Antibody substitutions against a putative Se/S carrier protein

A methionine projects from a helix of the target, a putative Se/S carrier protein-like domain-containing protein from Bacillota, into the heavy-chain loops of an antibody Fv. Every structure and outcome here comes from computation, with no assay behind it.

Target: MREKKLWLIITFHTTTAAMAMEAMCAAKNLPGRLIPVPREITAGCGMSWRAPVESREKLVSAAAEAGIAVDGTYELML

Starting antibody: VH: QVQLQQSGPRLVRPSQTLSLTCAISGDSISKSFAFSSWIRQSPSRGLEWLGRTYYLSEWYNDYAVSVKSRITVNPDTSRNQFTLQLNSVTPEDTALYYCARAVYIISPDDDYFEHYWGQGTLVTVSS VL: QSALTQPASVSGSPGQSITISCTGTSSDGGFLNNANWYQQHPDKAPKVLLYEATNRPSGVSSRFSGSKSGNTASLTISGLQAEDQADYHCSSRLDIYSHVFGGGTKLTVL

Predicted complex (target, then binder):
Amino acid sequence: MREKKLWLIITFHTTTAAMAMEAMCAAKNLPGRLIPVPREITAGCGMSWRAPVESREKLVSAAAEAGIAVDGTYELML
Amino acid sequence: QVQLQQSGPRLVRPSQTLSLTCAISGDSISKSFAFSSWIRQSPSRGLEWLGRTYYLSEWYNDYAVSVKSRITVNPDTSRNQFTLQLNSVTPEDTALYYCARAVYIISPDDDYFEHYWGQGTLVTVSS
Amino acid sequence: QSALTQPASVSGSPGQSITISCTGTSSDGGFLNNANWYQQHPDKAPKVLLYEATNRPSGVSSRFSGSKSGNTASLTISGLQAEDQADYHCSSRLDIYSHVFGGGTKLTVL
């Protein structure tokens, strides 16, 4: 079993919001990628953004500026 | 135009594996934000989502809890198709089986959604 | 025994508006942001009418509209026509493992 790491997980209300996050992060060269929502989390669209924990403020601020509706943010050992 | 063509046997004996194939034309199965699903319909249970496969930098699967121990949905990128395998079937698995594909598209001008269904395959599980 | 409850049947006359409800059991209501609505004529595959509760795909008539309030998603059909007579299904993701359909609603056009 691979060793686990602490990750930032951002969840979204809709699939369209998750796609918008990916597009925005690619355009701004921000860290992370889409993954299925981890089983420890219940979320509306089933997709989440996984990124290094240290990028939390940068990602949340960028999402807010872009008008992307974030459902929640979490830190999980994955 | 995107089309889904189903194939597979219509009669399966109890305890065997039900196997169905859904071939996709007009789009790639590995397209991001495209979800390839199996859904079945019966008079007693209505529409029942079984599982899906999709690609987000790598392949993922989600399965309904009711069938999770028996189901596998596999993509086949070389044939641009995906399969359903349902092990250890009983007469309660008799249903009309559909493949379906949901595609989300974001563009600078507009976002949109396409959802395609195969024509359905009636599978009877009987001795 | 779906976690999404729909009325078994509704009816209306041509030209009227009708509304079909889809009620979940989740207290937070967030799952219904991903509700889809489908129309199914006899012996045909379902056809999507709405996605993400309120969005209409290309090619779907503007007579179909959706809304969500609390733990209920609603499909409204305005200007009811004979060809609208069909079964209508809602679906949603209710938890991390469940994608579910409602029990379906048979619409009769009088």

Antibody residues are marked heavy or light and numbered sequentially along each chain; unmarked residues are the target's. Each trial alters the template, the best design so far, which changes only where stated.

Problem: How do heavy F33N, F35M and Y104G together affect binding?

Solution: The variant probably underperforms the template. It gives up the rings of heavy F33 (against M19, E22, L34 and M47), heavy F35 (against M47) and heavy Y104 (against T15 and M19). Lost packing is a plausible cause, though the new contacts are uncertain.

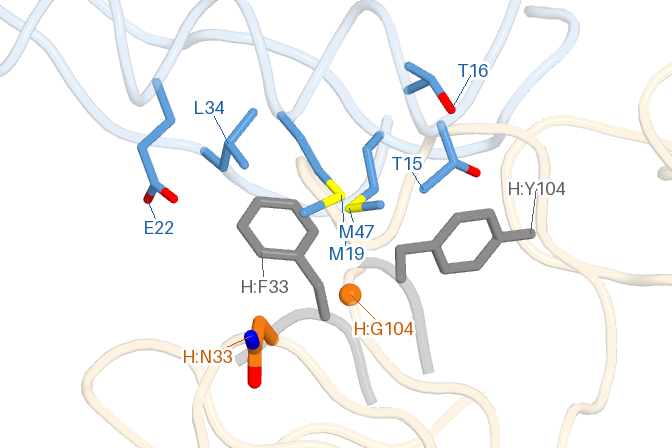
Heavy F33N and Y104G overlaid on the template pose near T15, M19 and M47, with old side chains gray, new ones orange and target residues blue. Here and below, any dashes link polar atoms that lie close in one sampled model; some don't hold up in repeat predictions, and the text doesn't count them.

Problem: Would heavy F33A alone help or hurt?

Solution: It is predicted to hurt. No reliable pose emerges, but alanine presumably cannot fill the ring's space among M19, L34 and M47.

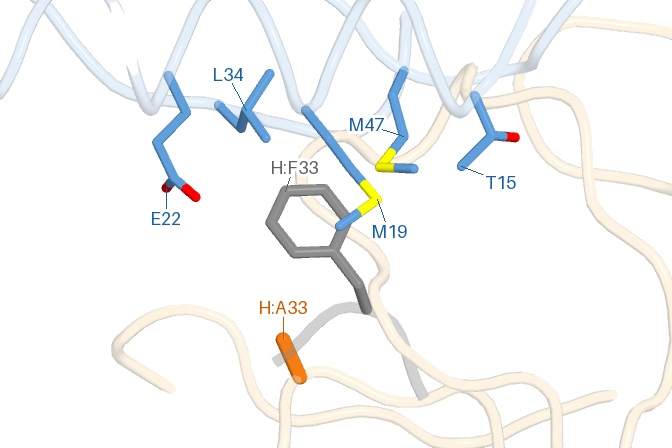
Heavy F33A overlaid near M19, L34 and M47.

Problem: True or false: heavy L56W with light E52H would favor binding?

Solution: False; they are expected to disfavor it. Heavy L56 touches M47 and makes a backbone hydrogen bond to R33. Light E52 hydrogen-bonds to T16 and the backbone of T15 and T16, at a helix start that suits a carboxylate. With the new arrangement unresolved, either substitution could be responsible.

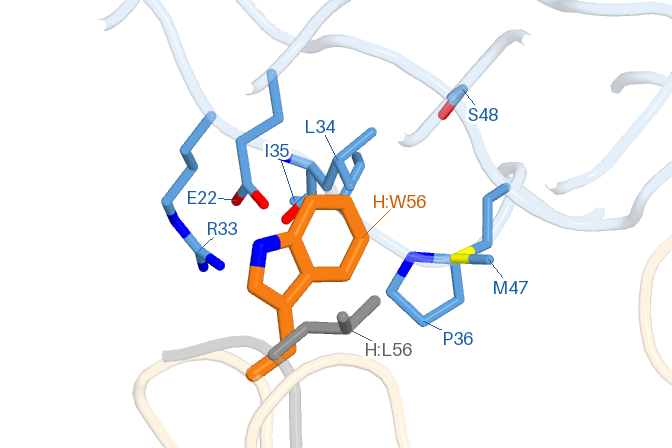
Heavy L56W overlaid near R33 and M47.

Problem: Should I expect heavy L56F with light I96L to change binding?

Solution: Expect it to stay roughly intact. The original residues lie against M47 and against R39 and T42, respectively. Both replacements remain hydrophobic, which may suffice, although their placement is uncertain.

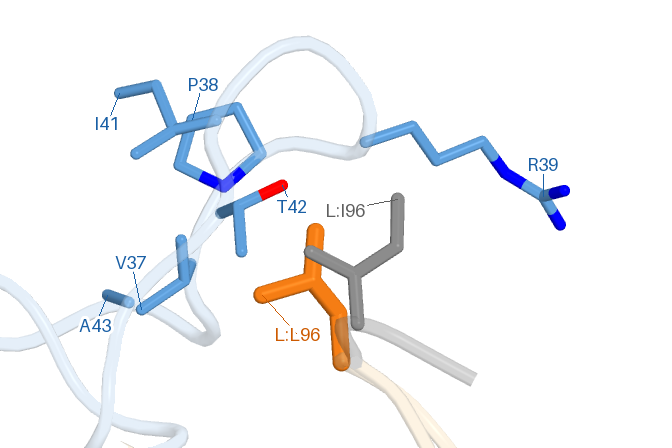
Light I96L near R39 and T42.

Problem: Will heavy F33I, F35T and Y54A let the antibody engage more strongly?

Solution: No, less strongly, by prediction. Aromatic cover is removed from M19, M47 and, through heavy Y54, P36. Smaller side chains may leave gaps, but no dependable structure confirms this.

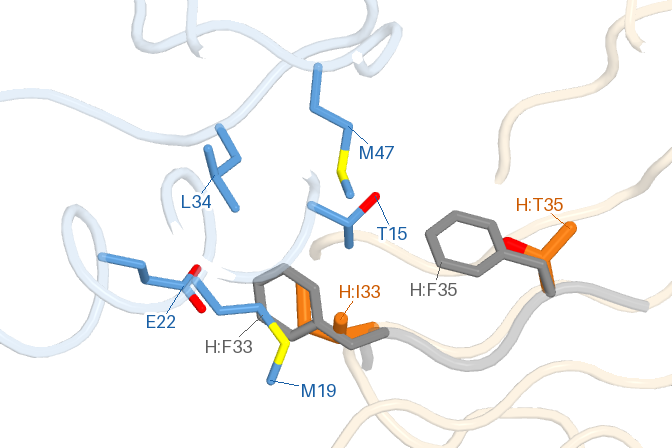
Heavy F33I and F35T overlaid near M19 and M47.

Problem: How does heavy E58D with light E52H compare with the template?

Solution: It probably does worse. Aspartate shortens the side chain that forms a salt bridge with R33, and histidine removes the carboxylate beside T15 and T16. Neither can be placed reliably.

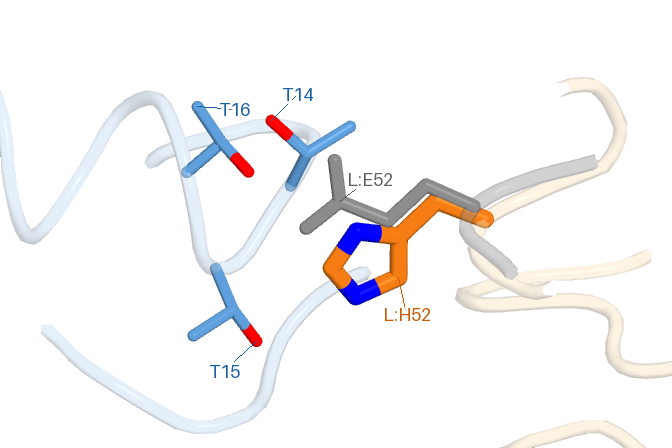
Light E52H overlaid near T14, T15 and T16.

Problem: Would heavy F33Q with light E52Q help or hurt?

Solution: Hurt, the model suggests. Glutamine replaces the ring against M19 and neutralizes the acid at the helix start. Either loss could matter, and the resulting contacts are unknown.

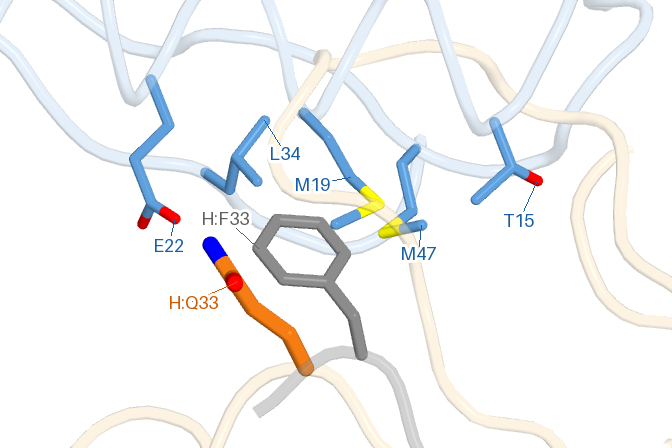
Heavy F33Q overlaid near M19 and L34.

Problem: True or false: heavy Y54Q and Y60F would favor binding?

Solution: False; predicted binding weakens. Both tyrosines rest on P36, and heavy Y60 hydrogen-bonds to R33. The variant's pose is unclear, but losing a ring beside proline or a hydroxyl beside arginine could be costly.

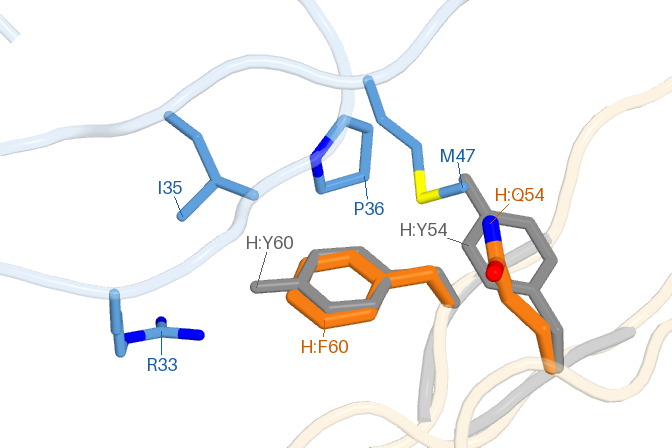
Heavy Y54Q and Y60F overlaid near R33 and P36.

Problem: Should I expect heavy Y104F with light G30R and E52P to change binding?

Solution: Expect a change for the worse. Heavy Y104 covers T15 and M19, while light G30 has no steady partner. Proline cannot reproduce the hydrogen bonds of light E52, making it a suspect, though the complex is unresolved.

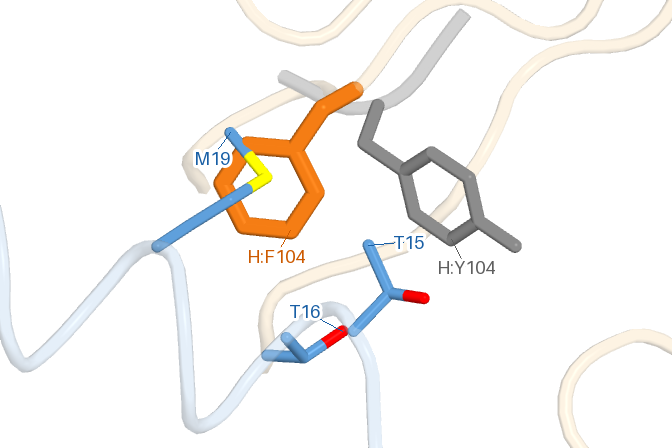
Heavy Y104F overlaid near T15 and M19.

Problem: Will light G30R alone strengthen engagement?

Solution: Yes, according to the prediction. Where glycine makes no lasting contact, arginine reaches D71 and forms a salt bridge. The preceding setback therefore likely involves its companion substitutions. Light G30R joins the template.

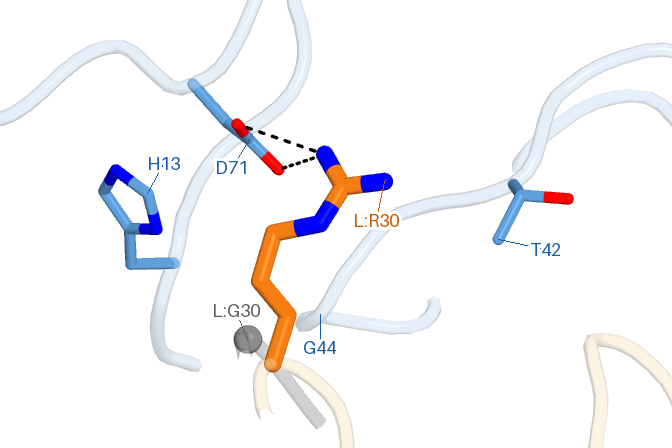
Light G30R near H13 and D71.

Problem: How do heavy F35M, L56I and Y104K affect binding?

Solution: The variant probably falls far below the template. The first two alter side chains touching M47, and the third puts a charge in place of the ring on T15 and M19. Disrupted hydrophobic packing is plausible, but there is no trustworthy pose to inspect.

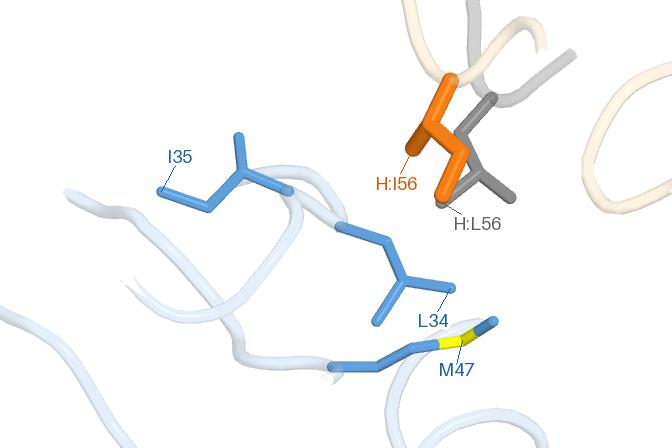
Heavy L56I near L34, I35 and M47.

Problem: Would heavy I106L and D111I help or hurt?

Solution: They are predicted to help greatly. Heavy D111 only grazes T16, whereas isoleucine settles against T16, M19 and A20. Heavy 106 keeps M19 and shifts from A20 to A23, and heavy F33 gains T15. Nonpolar cover seems to suit this helix face, though neither substitution is tested alone. Both enter the template.

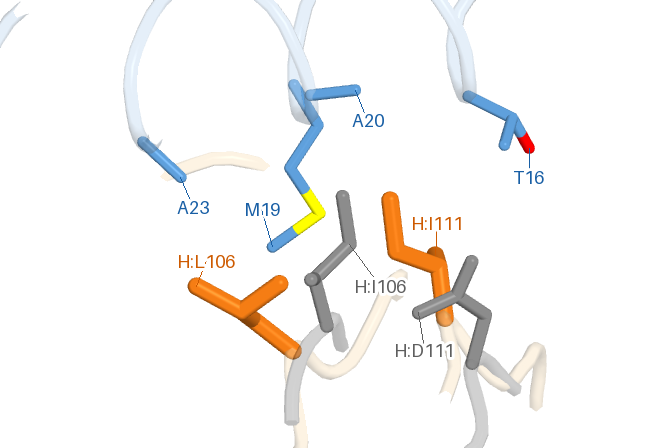
Heavy I106L and D111I near T16, M19, A20 and A23.

Problem: True or false: light R30F and E52T would favor binding?

Solution: False; modelled binding is far worse. Phenylalanine cannot form the D71 salt bridge, and threonine is probably too short to bond with T15 and T16. Where they end up is uncertain.

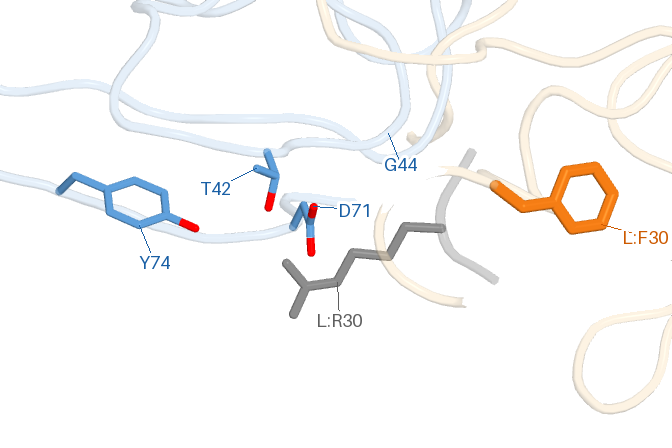
Light R30F overlaid near D71 and Y74.

Problem: Should I expect heavy F33Y to change binding?

Solution: Expect it to worsen. Tyrosine gains a hydrogen bond to E22 but leaves T15 and A18, while heavy L106 loses M19. The added bond apparently does not repay the lost packing.

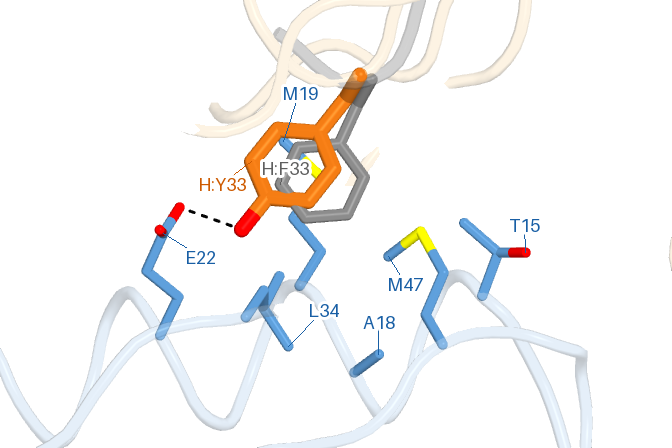
Heavy F33Y near T15, A18, M19 and E22.

Problem: Will light F31Y make the antibody engage more strongly?

Solution: No, about as strongly in the model. Phenylalanine only brushes T42, A43 and G44, and tyrosine holds no steady contact, so little seems at stake. The template keeps phenylalanine.

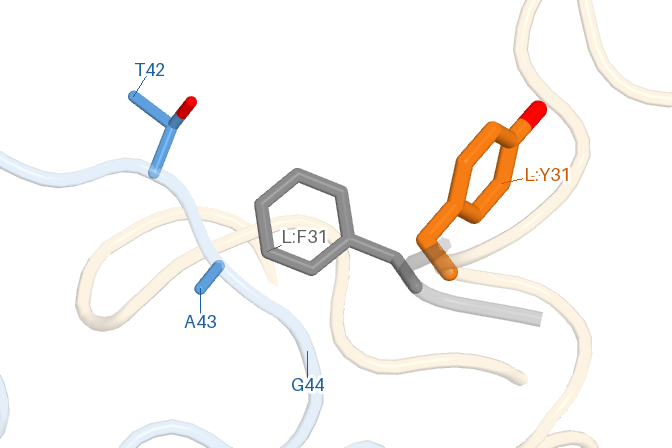
Light F31Y near T42, A43 and G44.

Problem: How do light F31Y, N33L and E52D compare with the template?

Solution: They probably do far worse. The first is roughly neutral alone, which points toward the others. Leucine lacks the polar group of light N33, which hydrogen-bonds to H13, and aspartate may fall short of T15 and T16. The new geometry is undetermined.

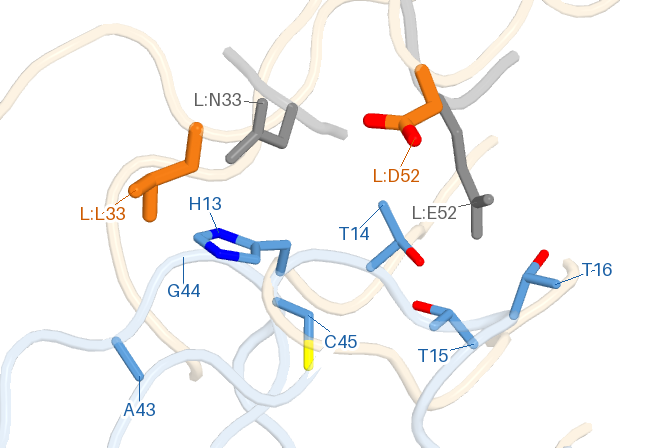
Light N33L and E52D overlaid near H13, T15 and T16.

Problem: Would heavy F33Y with Y104F help or hurt?

Solution: Hurt, by prediction. Heavy 104 still covers T15 and M19, while heavy Y33 again trades T15 and A18 for E22, and heavy L106 loses M19. Heavy F33Y alone could explain the decline.

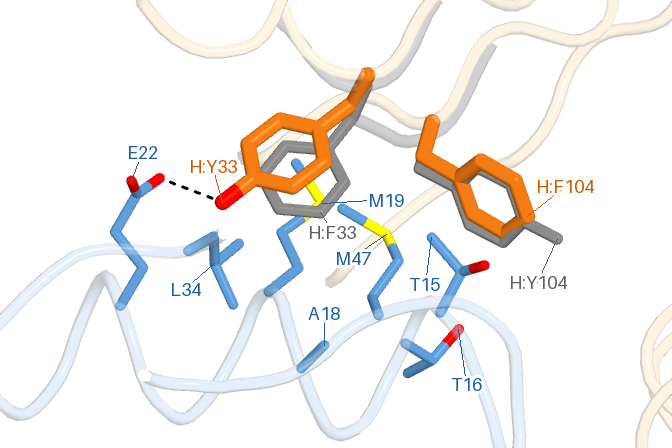
Heavy F33Y and Y104F near T15, M19 and E22.

Problem: True or false: light N33D, I96P and Y97R would favor binding?

Solution: True, as computed. Light D33 retains the H13 hydrogen bond. Light P96 keeps V37 and T42 and exchanges R39 for A43. Light 97, formerly against R39, now lies on P36 and hydrogen-bonds to the V37 backbone, although its positive charge sits near R39. Credit cannot be divided, and all three enter the template.

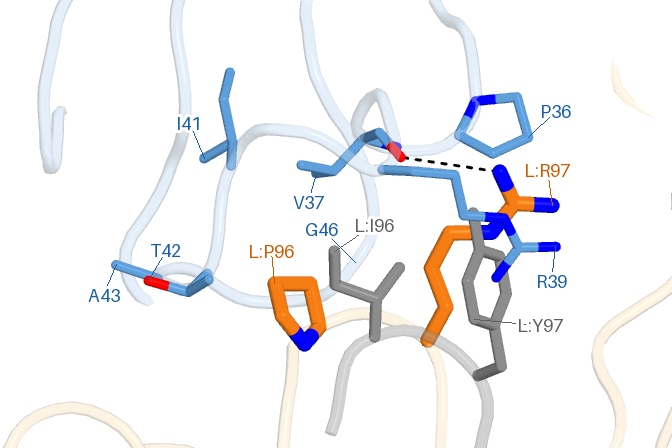
Light I96P and Y97R near P36, V37, R39 and A43.

The best design combines heavy I106L and D111I with light G30R, N33D, I96P and Y97R. It has a confidently modelled interface and is predicted to bind far better than the starting antibody.

Final antibody: VH: QVQLQQSGPRLVRPSQTLSLTCAISGDSISKSFAFSSWIRQSPSRGLEWLGRTYYLSEWYNDYAVSVKSRITVNPDTSRNQFTLQLNSVTPEDTALYYCARAVYILSPDDIYFEHYWGQGTLVTVSS VL: QSALTQPASVSGSPGQSITISCTGTSSDGRFLDNANWYQQHPDKAPKVLLYEATNRPSGVSSRFSGSKSGNTASLTISGLQAEDQADYHCSSRLDPRSHVFGGGTKLTVL

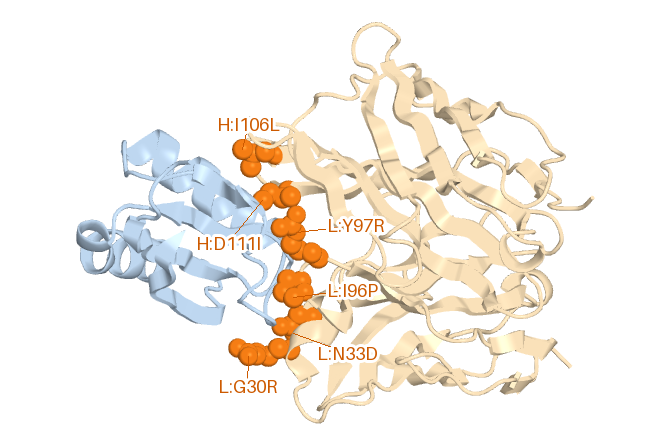
The final complex, with the target pale blue, the antibody pale orange and side chains that differ from the start as orange spheres.

The predictions favor hydrophobic cover around M19: phenylalanine at heavy 33, an aromatic ring at heavy 104, and leucine and isoleucine at heavy 106 and 111. They also support keeping rings at heavy 35, 54 and 60 over M47 and P36, though these are changed only in combinations.

Around that core, they favor arginine at light 30 for D71, glutamate at light 52 for T15 and T16, and, less certainly, glutamate at heavy 58 for R33. Aspartate at light 33, proline at light 96 and arginine at light 97 are favored as a set.

They argue against shrinking heavy F33 or giving it a hydroxyl, and against replacing light E52: every variant that does so fares worse, although each carries other substitutions too.